The target is a SKP1 component POZ domain-containing protein from the liverwort Marchantia polymorpha, possibly a single domain of it. The binding site lies mainly on helices, with neighbouring strands and loops, and mixes charged and hydrophobic side chains.

Target sequence: MDTEYTLKSGDGKMFEVGMEVVSHCQLLQFVIEDTCSSLIPTPMVNGETLRDFIKLAKAMDSHPEICKEYLLNVDLPILVQLIAAADYLICTKFLELAVKVANDRVSEESCLDMLNKHLSPSRSGHYANILVEMRSMKV

Starting nanobody: QVQLQESGGGLVQAGGSLRLSCKASGIILRLGHVTWYRQAPGKERELVALIFSDDITATVDSVKGRFTISRDNVQNTVYLEMNNLKPEDTAVYYCNADIYETGLEYWGQGTQVTVSS

Predicted starting complex, target first:
Amino acid sequence: MDTEYTLKSGDGKMFEVGMEVVSHCQLLQFVIEDTCSSLIPTPMVNGETLRDFIKLAKAMDSHPEICKEYLLNVDLPILVQLIAAADYLICTKFLELAVKVANDRVSEESCLDMLNKHLSPSRSGHYANILVEMRSMKV
Amino acid sequence: QVQLQESGGGLVQAGGSLRLSCKASGIILRLGHVTWYRQAPGKERELVALIFSDDITATVDSVKGRFTISRDNVQNTVYLEMNNLKPEDTAVYYCNADIYETGLEYWGQGTQVTVSS
Repeated sequence: MDTEYTLKSGDGKMFEVGMEVVSHCQLLQFVIEDTCSSLIPTPMVNGETLRDFIKLAKAMDSHPEICKEYLLNVDLPILVQLIAAADYLICTKFLELAVKVANDRVSEESCLDMLNKHLSPSRSGHYANILVEMRSMKV
Repeated sequence: QVQLQESGGGLVQAGGSLRLSCKASGIILRLGHVTWYRQAPGKERELVALIFSDDITATVDSVKGRFTISRDNVQNTVYLEMNNLKPEDTAVYYCNADIYETGLEYWGQGTQVTVSS
């Protein structure tokens, strides 16, 4: 809140964020600890995705229903970009929500294909297992 | 020279309706995320409703079904339609715009909504 950091997107856009965003993102926390810089490059996330992610992250703790409602209605390519951004930034709480929303919106095959294409192998395997368990419990 | 101006607040009895407006100059609201916040005396500012640049809307659970956010791109204005108002909705309502091209947030001055029982 009193401490501000600047995120630089892959296409060079600048966004000021506080701990309410940084606290969700383990990558940002690691970079802050390892450097003395308040400027944090996030080259794998374009400016539009980063703007959307920041807005959603600010609401995640107090109003996760805002995040869920957006993720349920956003175009699928944008949802995929947000999932990839959350994976890159190591934002476990957001990533879990976004993957669950993807599971509700698309077939299991499409969701698993998306996870394999856009998440790290260890993370994609983790969420793929969770999704399989969730779908086997539906009647 | 960017300005957000809220209007439409006032005093209304419980169960009543109000329509808040957030009119912008110097920026184009269609290009940003626009959020309504509210702040009651002695409380922290809280999110109420949000319209994204792609026109997707979201509202918090406490006002879901009663409040609707919308955008008029011709008038460069965002609205908050508030129905079935309750005394708990009494607050100063603020408009916030988060514009991609500038990377900046903009705030209005607020408009008072008072709901009497």

All structures and binding changes here come from a computer model's assessment of predicted interfaces, not from measurement. Numbering runs sequentially along each chain rather than following an antibody scheme. Substitutions are always in the binder, and each mutant is built from and compared with the current lead, initially the starting nanobody.

## Mutant 1

Q: What happens with Ser53His in CDR2 and Asp98Lys in CDR3?

A: A large predicted loss, with no reliable binding pose. Ser53 had hydrogen-bonded to target Arg51, while Asp98 lay near target Arg51 and Lys55. Lysine may be repelled there, though histidine's bulk could also matter.

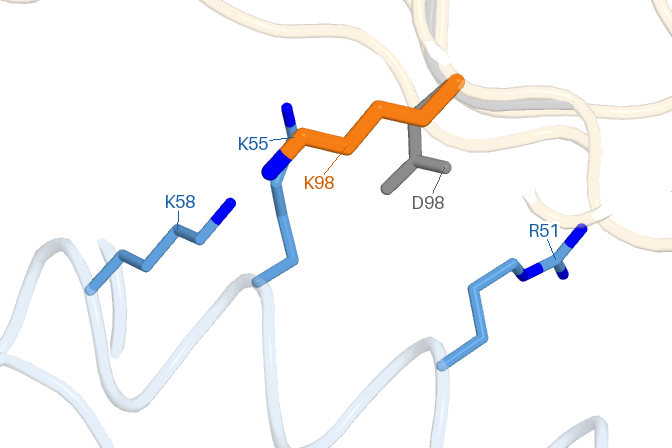
Asp98Lys overlaid on the earlier pose near target Arg51, Lys55 and Lys58, with the old side chain gray, the new one orange and target residues blue. In every panel, a dashed line is a polar contact in that particular model; the text follows the consensus of the predictions, so the two can differ.

## Mutant 2

Q: How does Ser53Gly fare with Tyr100His in CDR3?

A: The pair gives a predicted loss. Binder positions 53 and 33 both lose hydrogen bonds to target Arg51. His100 still rests against target Glu48 and Arg51, but lacks tyrosine's hydrogen bond to Asp11 and packing against Lys13 and Gly47. Either substitution could be responsible.

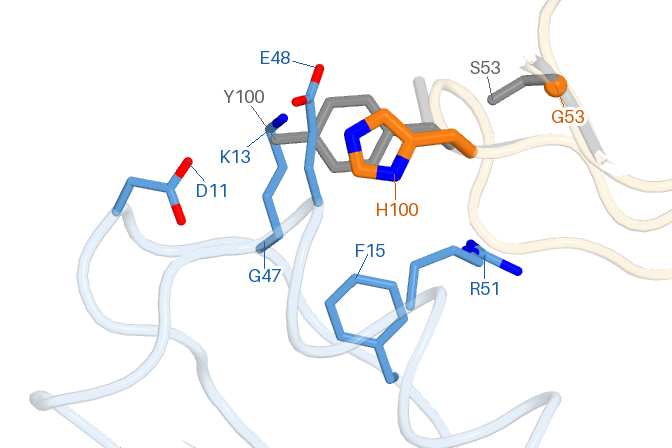
Tyr100His and Ser53Gly with target Asp11, Lys13, Glu48 and Arg51.

## Mutant 3

Q: What do Leu50Tyr and Phe52Leu do in CDR2?

A: They bring a large predicted loss, and the pose becomes uncertain. Leu50 had lain against target Lys55, and Phe52 against target Leu56 and Tyr70. Tyrosine may crowd the first spot, or leucine underfill the second.

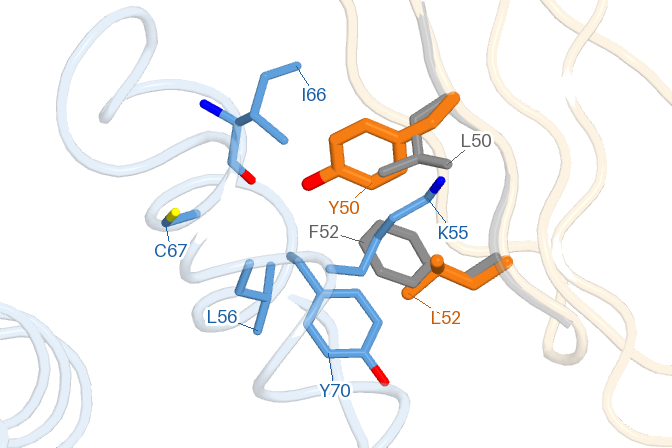
Phe52Leu and Leu50Tyr overlaid on the earlier pose near target Lys55, Leu56 and Tyr70.

## Mutant 4

Q: What about Gly32Pro in CDR1 with Phe52Ile?

A: The predicted loss is large, and no dependable complex emerges. Gly32 only grazed target Arg51, but proline could distort the loop. Isoleucine also removes the flat ring that met target Leu56 and Tyr70.

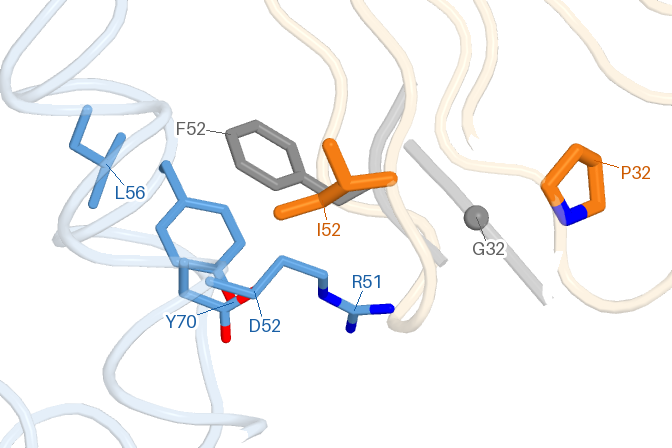
Phe52Ile and Gly32Pro overlaid on the earlier pose near target Arg51, Leu56 and Tyr70.

## Mutant 5

Q: What is the effect of Leu104Arg in CDR3?

A: A predicted gain, making this the current lead. Neither side chain touches the target consistently in this comparison, so contacts do not explain the result.

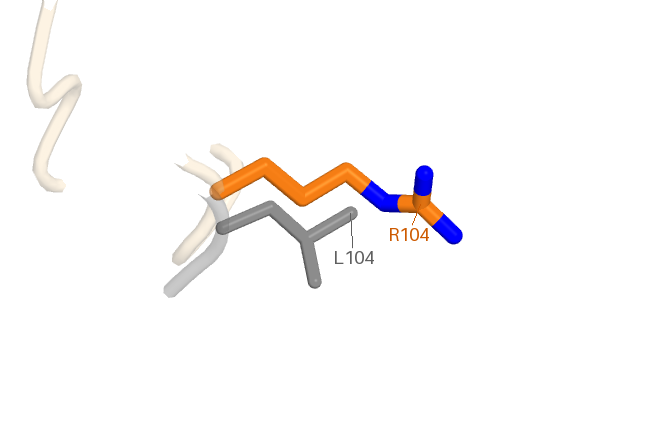
Leu104Arg, with no target residue close enough to draw.

## Mutant 6

Q: How do Leu31Ile and His33Asn perform in CDR1?

A: Together they yield a predicted gain and join Arg104 in the current lead. Ile31 gives up leucine's slight contact with target Arg51. Asn33 keeps the hydrogen bond to target Asp52 and the packing against Arg51, but drops histidine's hydrogen bond to Arg51 and contact with Lys55. Binder Asp98 now settles against target Arg51. A smaller polar residue may fit better at 33, though neither substitution is tested alone.

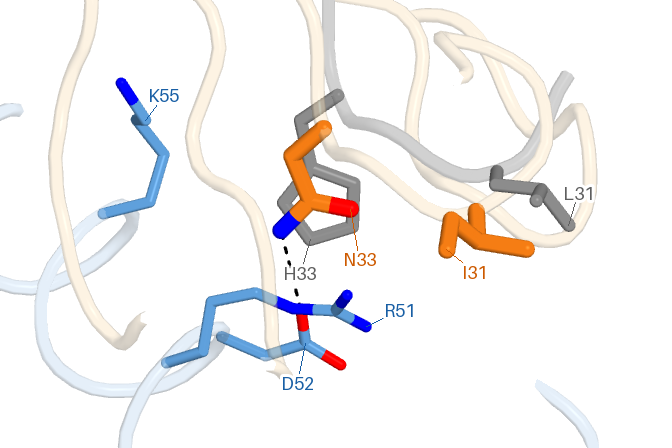
His33Asn and Leu31Ile with target Arg51, Asp52 and Lys55.

## Mutant 7

Q: What follows from Phe52Ile with Ala58Gly in CDR2?

A: A large predicted loss, leaving the binder's placement unresolved. Phe52 had contacted target Asp52, Leu56 and Tyr70, and Ala58 target Ile66 and Glu69. Shrinking both plausibly removes too much packing surface.

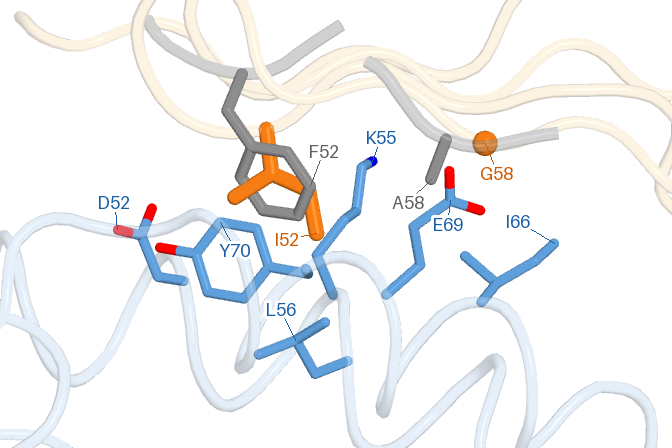
Phe52Ile and Ala58Gly with target Leu56, Ile66, Glu69 and Tyr70.

## Mutant 8

Q: How does Gly32Ser with Phe52Asp compare?

A: It shows a large predicted loss and no trustworthy pose. Aspartate would put a charge beside hydrophobic target Leu56 and like-charged target Asp52. Serine's share, at the fringe of target Arg51, is unknown.

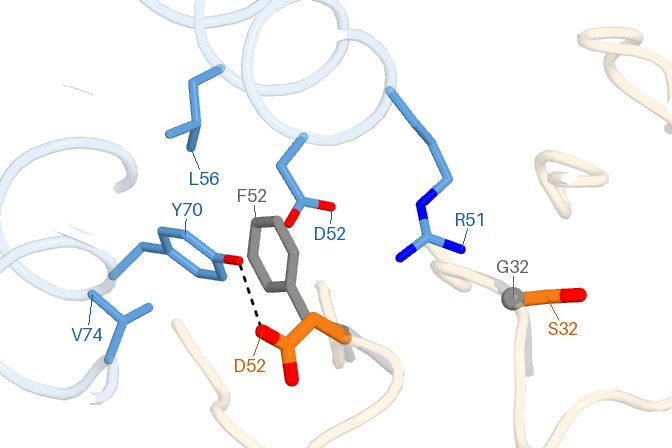
Phe52Asp and Gly32Ser with target Arg51, Asp52, Leu56 and Tyr70.

## Mutant 9

Q: And Phe52Asp paired with Asp98Phe?

A: The result is a large predicted loss, with the docking unsettled. Besides the ring at 52, this removes Asp98's salt bridge to target Lys55. Every replacement of Phe52 has fared badly, suggesting that the ring matters, although each came with another substitution.

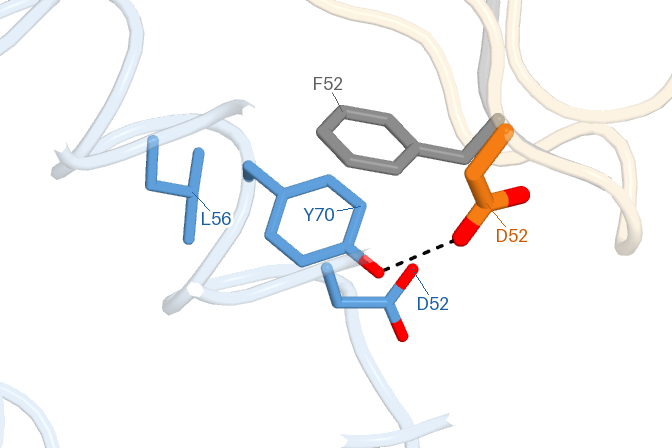
Phe52Asp with target Asp52, Leu56 and Tyr70.

## Mutant 10

Q: What does Ala58Asn do by itself?

A: It causes a large predicted loss. Asn58 still touches target Ile66 and adds a hydrogen bond to Glu69. However, binder framework residues Leu47 and Val60 lose contact with target Ile66, and binder Leu50 with target Lys55. The larger side chain probably wedges the surfaces apart.

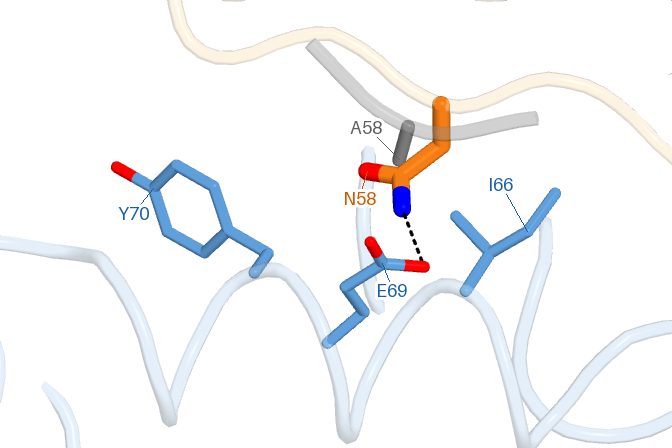
Ala58Asn with target Ile66, Glu69 and Tyr70.

## Mutant 11

Q: What comes of Asn33Gln with Glu101Trp in CDR3?

A: A large loss is predicted, without a credible pose. Longer glutamine may misplace the hydrogen bond to target Asp52, or tryptophan may be too bulky where glutamate just brushed target Lys13.

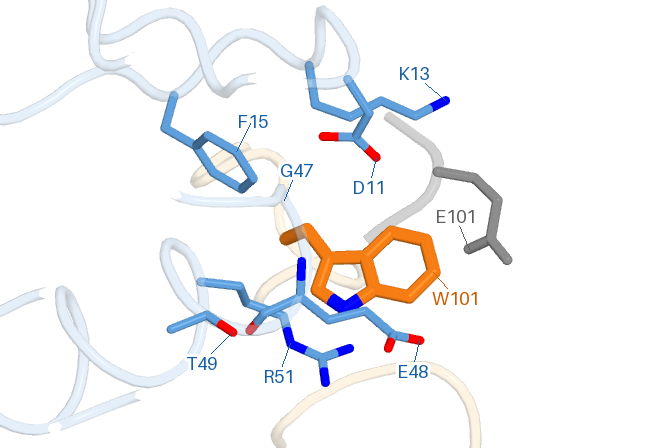
Glu101Trp overlaid on the earlier pose near target Asp11, Lys13 and Phe15.

## Mutant 12

Q: How do Ile56Val in CDR2 and Asp98Met fare?

A: They produce a large predicted loss, and the model cannot place the binder reliably. Valine shortens a side chain that lay against target Tyr70, Asn73 and Val74, while methionine cannot form the salt bridge to target Lys55. Their effects cannot be separated.

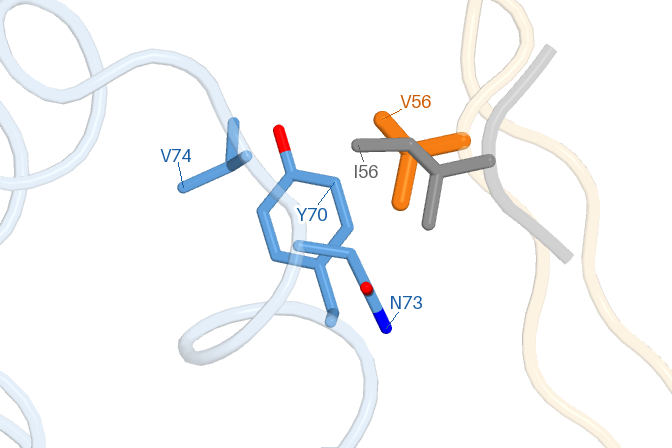
Ile56Val with target Tyr70, Asn73 and Val74.

## Mutant 13

Q: What happens with Ile56Gly alone?

A: The predicted loss is large. Glycine only skims target Tyr70 and leaves Asn73 and Val74 uncovered. Binder Leu50 and Glu105 lose their contacts with target Lys55. New packing by binder Phe52 and Asp54 apparently cannot compensate.

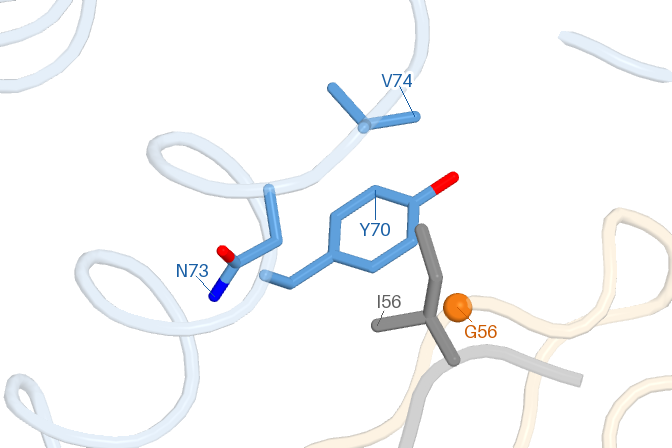
Ile56Gly with target Tyr70, Asn73 and Val74.

## Mutant 14

Q: What about Leu50Phe with Ile56Pro?

A: This gives a large predicted loss and an indeterminate pose. Phenylalanine may crowd target Lys55, while proline could bend CDR2 and spoil its fit against target Tyr70, Asn73 and Val74.

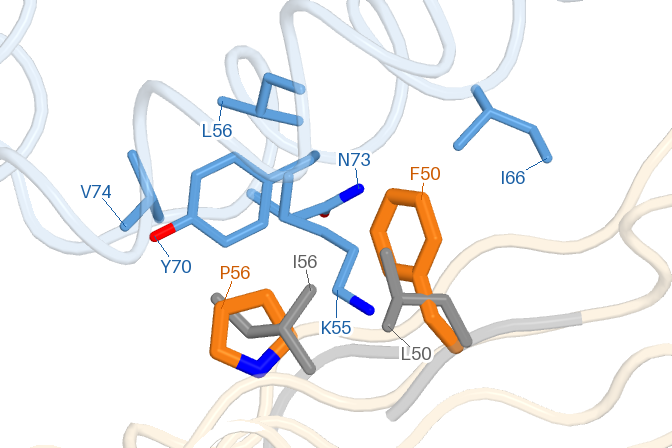
Ile56Pro and Leu50Phe with target Lys55, Tyr70, Asn73 and Val74.

## Mutant 15

Q: How does Ser53Ala perform with Gly103Arg in CDR3?

A: A large predicted loss results. Alanine cannot hydrogen-bond to target Arg51. Arg103 presses against target Met14, which glycine hardly reached, and binder Glu101 gains a salt bridge to target Lys13. But binder Asp98 loses contact with target Arg51, and binder Glu105 its salt bridge to target Lys55, suggesting that CDR3 shifts.

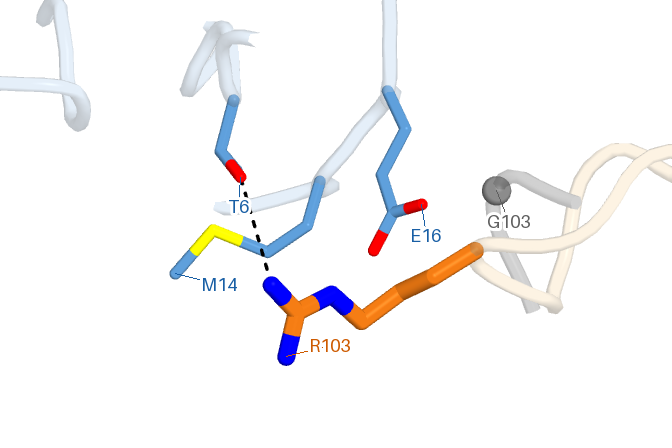
Gly103Arg near target Thr6, Met14 and Glu16, with the old binder overlaid on the new pose.

## Mutant 16

Q: What do Asp55Gly in CDR2 and Asp98Leu do?

A: They give a predicted gain, and both enter the current lead. Binder position 55 makes no lasting contact before or after. Leu98 trades aspartate's salt bridge for packing against target Arg51, Ile54 and Lys55, whose hydrocarbon portions plausibly suit leucine. Binder Leu47 reaches target Ala59, and binder Phe52 and Asn96 add contacts with target Lys55, though binder Asp54 loses its hydrogen bond to target Tyr70.

Credit belongs to the pair. Phenylalanine and methionine at 98 accompanied predicted losses, so shape or the partner substitution must also matter.

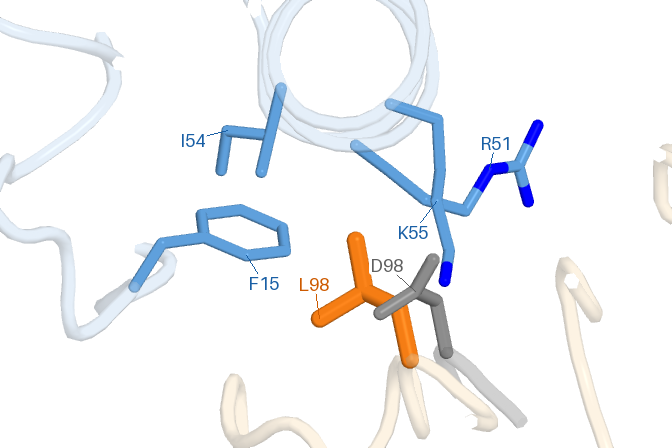
Asp98Leu with target Phe15, Arg51, Ile54 and Lys55.

## Mutant 17

Q: What is the effect of Ala58Gly alone?

A: A predicted loss. Glycine scarcely meets target Ile66 and Glu69. Binder Leu47 shifts toward target His63, both it and binder Val60 leave target Ile66, and binder Thr59 loses its backbone hydrogen bond to target Glu69. Given the asparagine result, alanine's methyl group seems well sized for this gap.

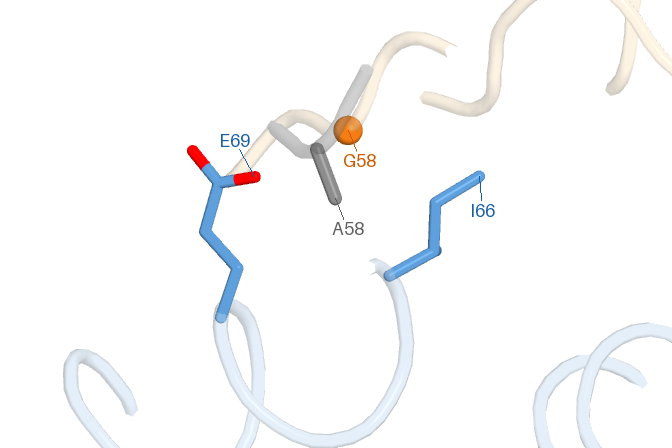
Ala58Gly with target Ile66 and Glu69.

## Mutant 18

Q: How does Ile56Met compare?

A: It brings a large predicted loss, with no convincing pose. Methionine is hydrophobic too, but longer and more flexible, so target Tyr70, Asn73 and Val74 probably favor isoleucine's particular branched shape.

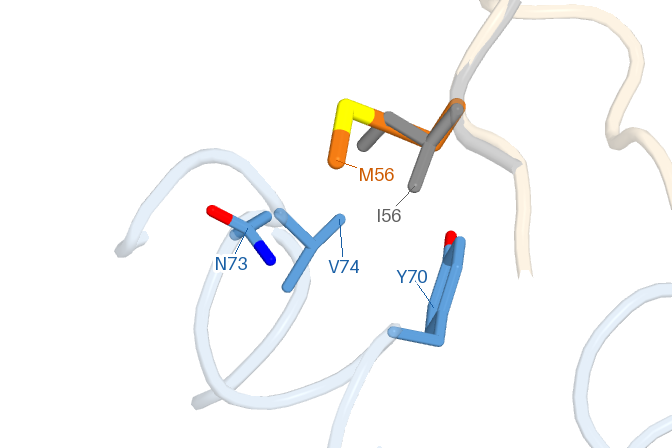
Ile56Met with target Tyr70, Asn73 and Val74.

## The final design

Mutant 16 is the best overall, carrying Leu31Ile, His33Asn, Asp55Gly, Asp98Leu and Leu104Arg. It shows a large predicted gain over the start and a confidently modelled interface. Here binder Arg104 forms a salt bridge with target Glu16, a contact not seen when it was introduced.

Final sequence: QVQLQESGGGLVQAGGSLRLSCKASGIILRIGNVTWYRQAPGKERELVALIFSDGITATVDSVKGRFTISRDNVQNTVYLEMNNLKPEDTAVYYCNALIYETGREYWGQGTQVTVSS

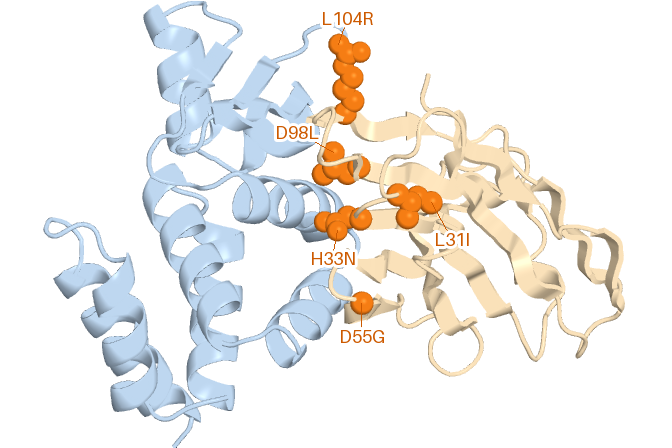
The whole final complex, target pale blue and binder pale orange, with side chains that differ from the start as orange spheres.

## What this target wants

The predictions favor close shape matching in the binder's CDR2: isoleucine at 56 against target Tyr70, Asn73 and Val74, alanine at 58 against target Ile66 and Glu69, and probably phenylalanine at 52 against target Leu56 and Tyr70. Binder Leu47 and Val60 complete the packing around target Ile66.

Around target Arg51, Asp52 and Lys55, the favored combination is a compact hydrogen-bonding residue at binder position 33, leucines at 50 and 98, and tyrosine at 100, although this evidence comes from paired substitutions. Complementary charges line the edges: binder Arg104 meets target Glu16, binder Glu105 meets target Lys55 and Lys58, and binder Lys64 meets target Glu69.

The predictions argue most directly against resizing binder positions 56 and 58. Less directly, they discourage losing the ring at 52, enlarging 50, replacing Ser53 or placing a positive charge at 98. They give no reason to accept a new hydrogen bond at the cost of the surrounding packing.